User: What surface does this nanobody cover on its target, a YlxR domain-containing protein from Actinomycetes?

Target: MRTCIGCRKRESAVDLLRIVARDRDAGDGSRIVVVVPDPRRRLPGRGAWLHPLSACLSQAVRRRAFGRALRVSGHLDISALEQYLENRHEHS

Starting binder: QLQLVESGGGLVQAGGSLRLSCTASGSYYHMGWFRQGPGKEREFVAYIYLKYGVTYYADSVKGRFTISRDNAKNTLYLQMNSLKSEDTAVYYCAAVELRGTGNLVWGKGTRVTVSS

Advisor: It covers two helices and nearby loops. Target V61 and I78 offer a hydrophobic patch, bordered by H75, D77 and a polar helix face carrying S79, E82, Q83 and E86. Numbering is sequential along each chain, without an antibody scheme. The structures and binding effects described here, however plausible, are computed rather than measured.

User: Call the best binder so far the template. Are Y47L and Y52K together expected to increase its affinity?

Advisor: No; a large decrease is expected. In the template, Y47 rests against target H75, while Y52 covers target S58 and V61 and makes a backbone hydrogen bond with R62. The mutant cannot be placed reliably. Losing aromatic surface may explain this, but neither mutation can be singled out.

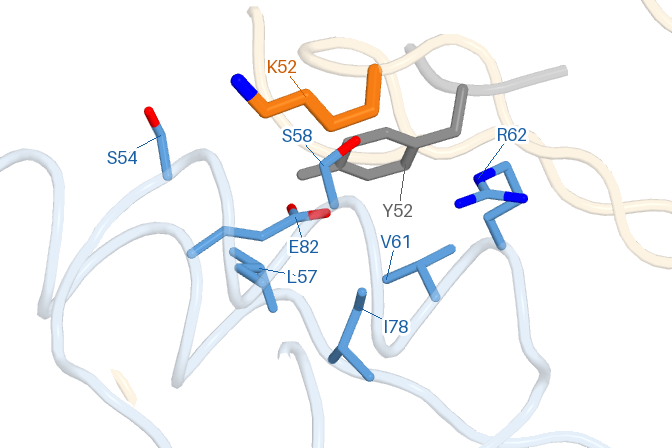
Y52K near target S58, V61 and R62, with the old side chain gray, the new one orange and target residues blue. Throughout, dashed lines are the polar contacts of just the one model drawn; the text counts only contacts that most of the models share.

User: State whether Y52E with Y56W is favourable or unfavourable for binding.

Advisor: Strongly unfavourable, in the prediction. Template Y56 hydrogen-bonds to the target's V61 backbone and leans on its R64. No dependable pose emerges for the mutant; a charge beside the hydrophobic patch or the bulkier tryptophan could be responsible.

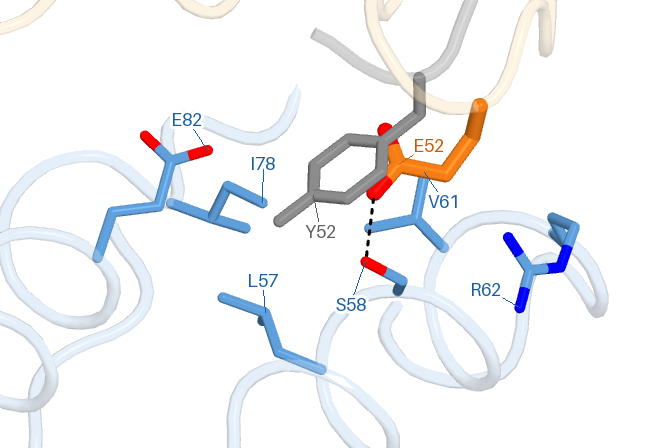
Y52E beside target S58, V61 and R62.

User: Is H30N with L98R something I'd regret ordering, binding-wise?

Advisor: No, predicted binding improves, and this becomes the template. Binder L98 has no stable contact, whereas arginine forms a salt bridge with target E86. Binder N30 gives up histidine's packing on target D77, I78 and S79 but keeps the hydrogen bond to E82. The charge pair is a plausible cause, though the mutations come together.

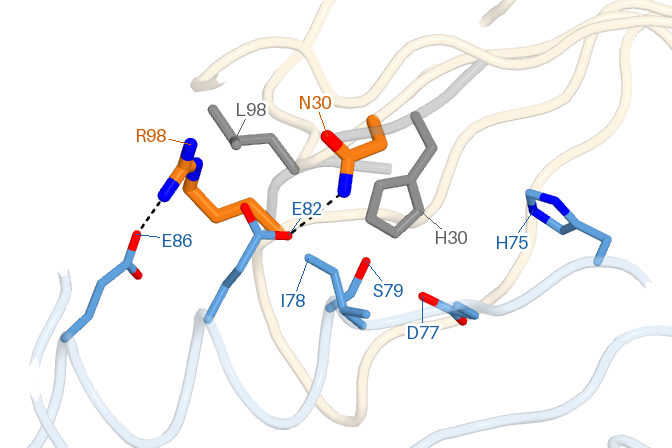
H30N and L98R with target D77, S79, E82 and E86.

User: Should K51R with R98Y raise affinity?

Advisor: No; a decrease is expected. Binder residue 51 only grazes the target either way. Tyrosine at 98 touches and hydrogen-bonds to target E86, but cannot supply the salt bridge, and binder Y29 stops packing against that glutamate.

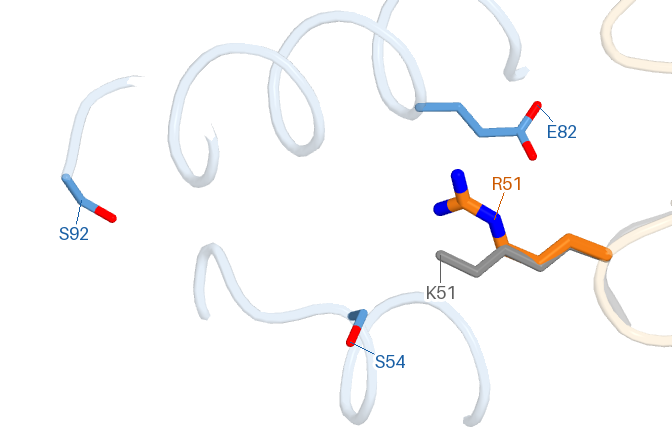
K51R near target S54, E82 and S92.

User: Is K51R alone favourable or unfavourable?

Advisor: Neither; it looks neutral in the prediction, so the template stays. Lysine and arginine both just brush target S54 and E82. That points to R98Y as the cause of the previous decline.

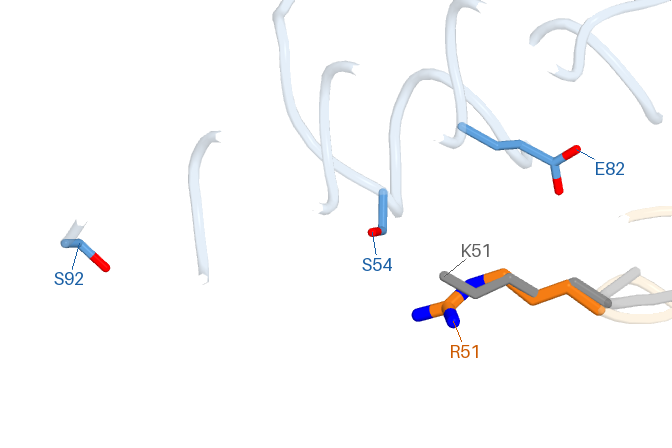
K51R alongside target S54 and E82.

User: Would I regret ordering Y47F with L104I?

Advisor: Probably; modelled binding gets worse. Binder F47 still meets target H75, and I104 settles against target I32, which leucine only skims. Binder E41 loses its contact with target G29, but these changes do not clearly explain the drop.

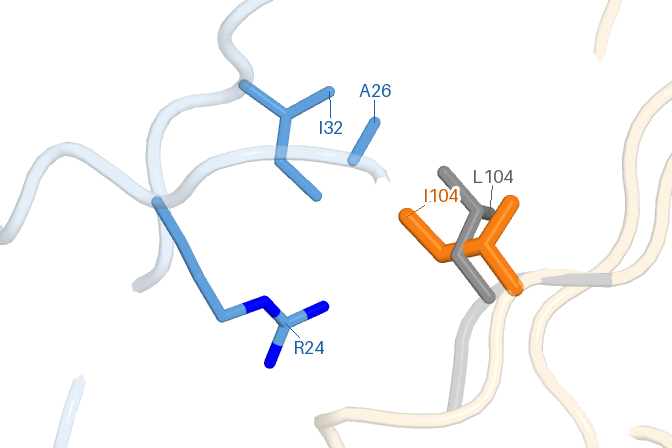
L104I near target R24, A26 and I32.

User: Are G100S and L104F expected to increase affinity?

Advisor: No; little change is expected, and neither is kept. Binder F104 reaches target I32 and D77, while position 100 stays without a steady partner. Binder R98 gains a backbone hydrogen bond with target Q83, and E41 leaves target G29. Added contact need not mean stronger predicted binding.

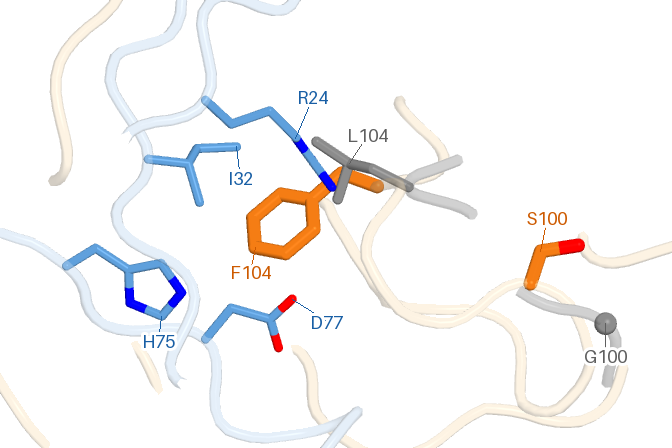
L104F and G100S with target R24, I32 and D77.

User: State whether Y47S with R98Y is favourable or unfavourable.

Advisor: Very unfavourable, as computed, with no trustworthy pose. The binder gives up both the ring against target H75 and the salt bridge to target E86. The earlier mutant containing R98Y suffers less, suggesting that the small serine adds damage.

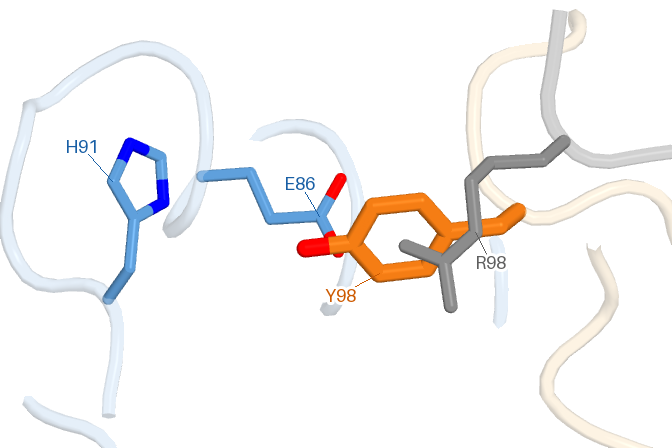
R98Y, overlaid on the template's pose, near target E86 and H91.

User: Is Y29K an order I'd regret?

Advisor: Probably; predicted binding gets much worse. Template Y29 lies across target S79, E82, Q83 and E86 and hydrogen-bonds to E86. Lysine might seem suited to those glutamates, yet the mutant has no convincing placement. The site apparently needs the ring's broad surface more than a positive charge.

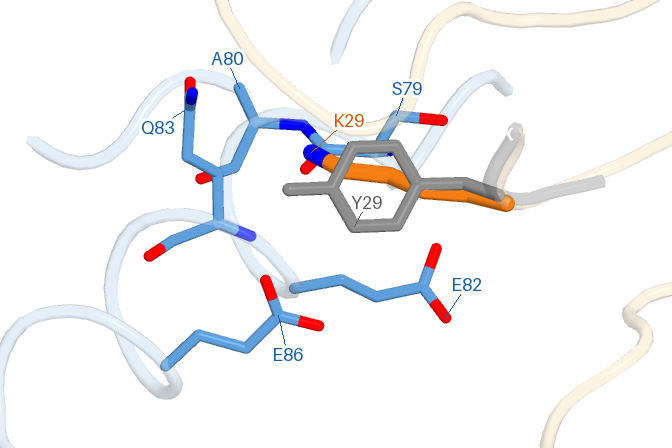
Y29K, overlaid on the template's pose, with target S79, E82, Q83 and E86.

User: Is Y49L expected to increase affinity?

Advisor: Yes, an increase is expected, making this the template. Leucine keeps contact with target I78 but gives up tyrosine's contact with V61 and its bond to the L76 backbone. Binder Y47 now hydrogen-bonds to target D77, and N30 to target S79, although Y52 loses target L57 and R62. The smaller side chain may let its neighbours settle more favourably.

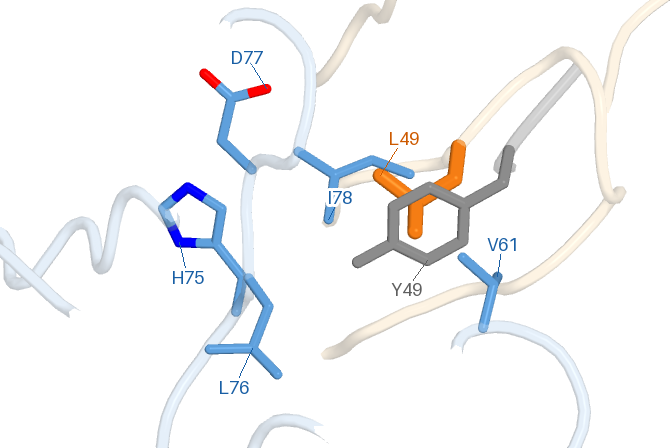
Y49L among target V61, L76, D77 and I78.

User: Is T101V with G102S favourable or unfavourable?

Advisor: Neither; the prediction is about level, and the template stands. Unlike threonine, binder V101 nestles against target S79, A80 and Q83. Binder S102 preserves glycine's backbone hydrogen bond with target R24, and R98 adds one with target Q83, without evident benefit.

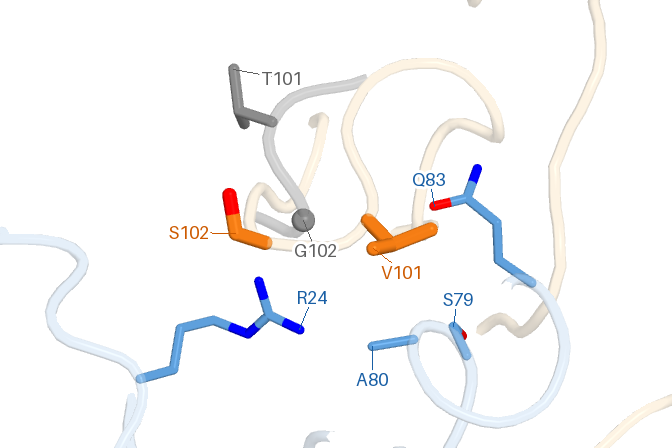
T101V and G102S near target R24, S79, A80 and Q83, with the template overlaid on the mutant's pose.

User: Would I regret ordering L50V together with T101V and G102S?

Advisor: Probably; computed binding falls sharply. Binder V101 finds no stable partner, S102 lacks the bond to target R24, and Y47 shifts from target D77 to L76. Since the other two mutations are neutral together, L50V is implicated. Neither residue at 50 steadily touches the target, so the effect may be indirect, perhaps through loop shape.

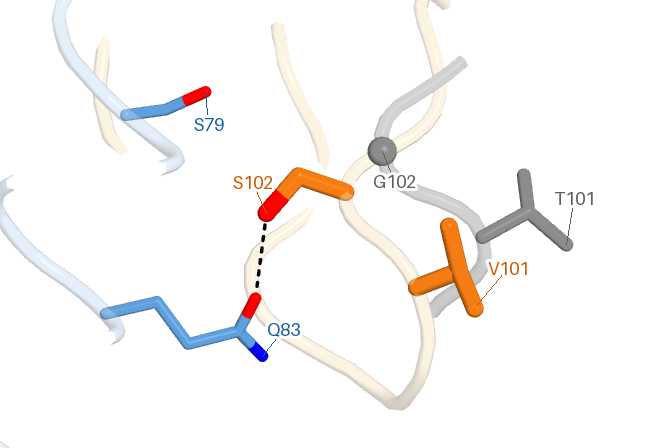
G102S and T101V with target S79 and Q83.

User: Should Y52F, V54I and R98S together raise affinity?

Advisor: No; a decrease is expected. Binder F52 retains tyrosine's packing and adds target L57, while I54 touches target V61 as valine does. However, S98 loses the salt bridge to target E86, and T55 its backbone bond with target R64. Those polar losses may outweigh the extra packing.

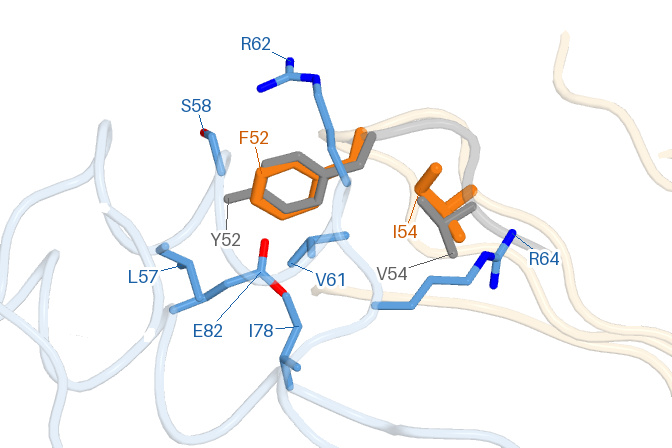
Y52F and V54I near target L57, S58, V61 and I78.

User: State whether G100N with T101V and G102S is favourable or unfavourable.

Advisor: Favourable, by prediction, and all three enter the template. As in the neutral double mutant, binder V101 gains target S79, A80 and Q83, and S102 holds target R24. G100N therefore makes the difference in this setting. It has no steady target contact, so the contacts leave the gain unexplained; replacing flexible glycine might help shape the loop.

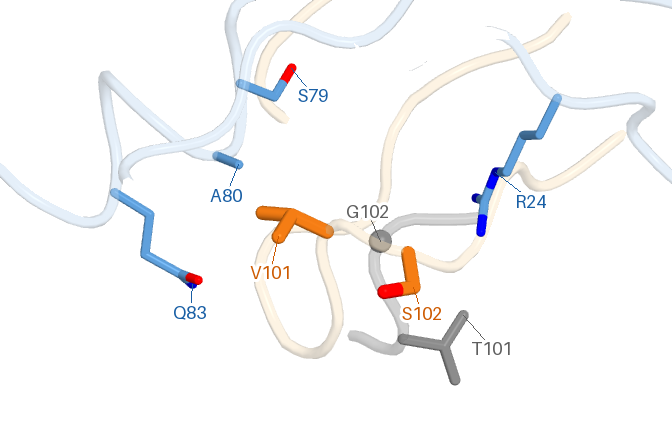
T101V and G102S beside target R24, S79, A80 and Q83, with the earlier binder overlaid on the mutant's pose.

User: Is Y29N with Y56H something I'd regret?

Advisor: Probably; binding is predicted to be far weaker. Binder N29 touches and hydrogen-bonds to target S79 alone, abandoning the rest of tyrosine's helix contacts. Template Y56 now sits on target H75 and L76, whereas histidine meets R64. Binder Y47 also loses target D77. Either mutation could contribute.

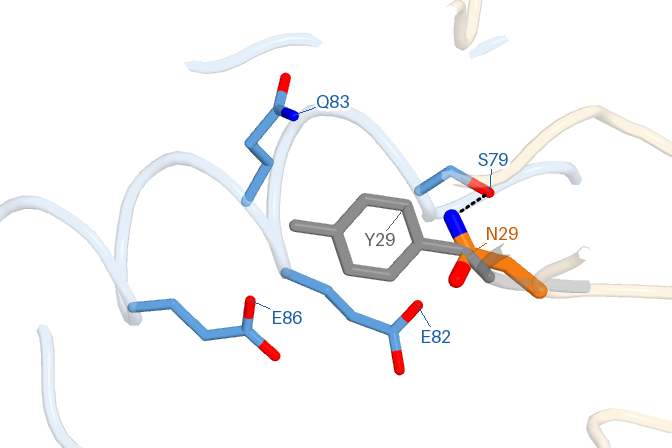
Y29N facing target S79, E82, Q83 and E86.

User: Are Y47R and T55A expected to increase affinity?

Advisor: No; a large decrease is expected. Arginine forms no salt bridge with tyrosine's partner, target D77, and instead meets target H75 and the L76 backbone. Binder N30 also loses its bond to target E82. Binder A55 keeps the backbone bond with target R64, so Y47R is the likelier cause, though it is not isolated.

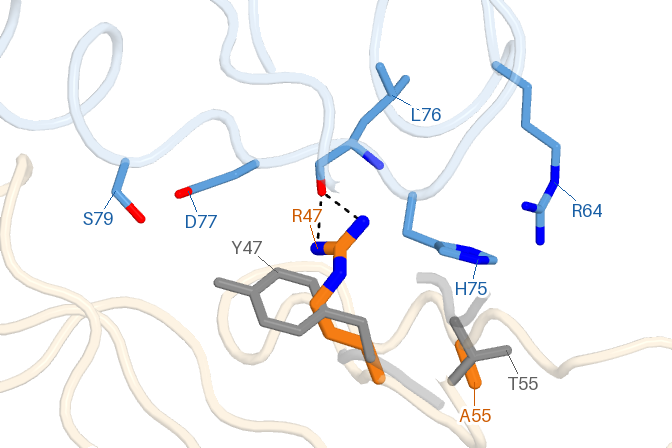
Y47R and T55A with target R64, H75, L76 and D77.

User: Is the reversal L49Y favourable or unfavourable?

Advisor: Unfavourable, as modelled. Tyrosine keeps target I78 and regains V61 and the L76 backbone, but binder Y47 loses its bond to target D77, and N30 its bond to target S79. This mirrors Y49L, supporting the idea that leucine helps through its neighbours.

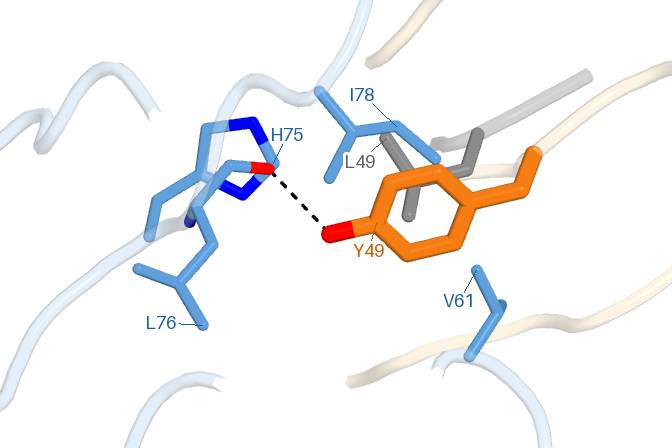
L49Y among target V61, L76 and I78.

User: Would I regret ordering Y29V?

Advisor: Probably; predicted binding weakens. Valine reaches only target S79, losing E82, Q83 and the hydrogen bond to E86. A small hydrophobic group seems unable to span this helix face.

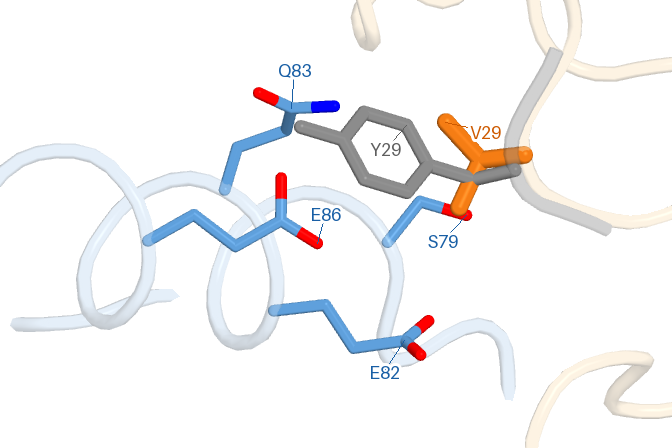
Y29V beside target S79, E82, Q83 and E86.

User: Is Y52S expected to increase affinity?

Advisor: No; a decrease is expected. Template Y52 fits against target L57, S58, V61 and I78, whereas serine scarcely reaches V61. A hydroxyl without the ring presumably leaves the hydrophobic patch poorly covered.

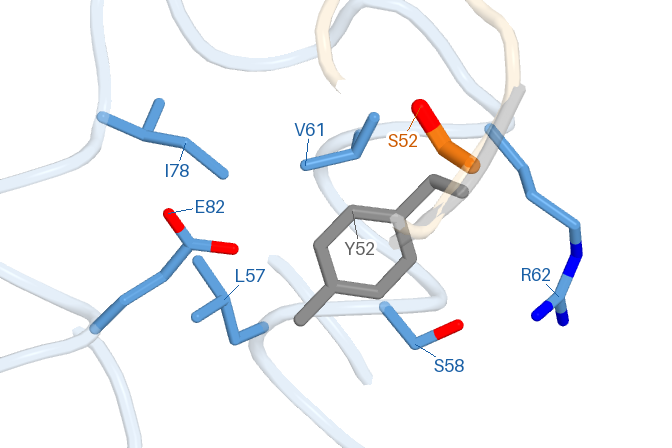
Y52S near target L57, S58, V61 and I78.

User: Which design is best overall, and what does this target want?

Advisor: The best carries H30N, Y49L, L98R, G100N, T101V and G102S. It has a confidently modelled interface and is predicted to bind far better than the start.

Its sequence: QLQLVESGGGLVQAGGSLRLSCTASGSYYNMGWFRQGPGKEREFVAYILLKYGVTYYADSVKGRFTISRDNAKNTLYLQMNSLKSEDTAVYYCAAVERRNVSNLVWGKGTRVTVSS

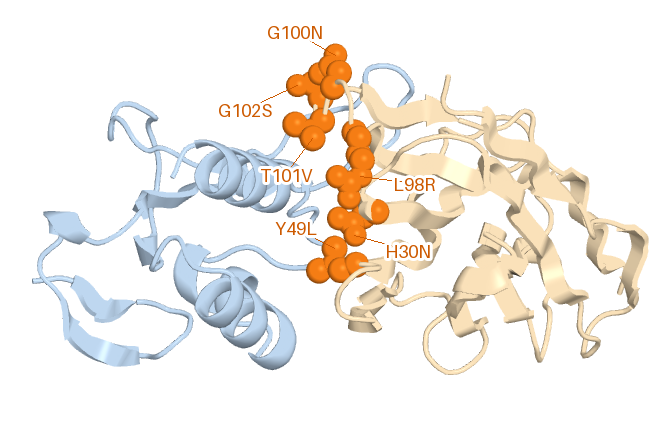
The final complex, with the target pale blue, the binder pale orange and side chains that differ from the start as orange spheres.

The predictions favor tyrosine at binder 29, spanning the target helix from S79 to E86, and an aromatic ring at 52, covering the patch around target V61. They prefer leucine to tyrosine at 49, apparently because it lets binder Y47 bond to target D77 and N30 to target S79. Arginine at 98 complements target E86. Binder N100, V101 and S102 are favored as a set, although the last two give no clear gain by themselves.

They argue against small or charged replacements for the binder's tyrosines at 29, 47 and 52, with the evidence at 47 coming only from combined mutations. They also discourage removing the charge at 98, or shortening binder L50 to valine, even though that residue has no steady contact with the target.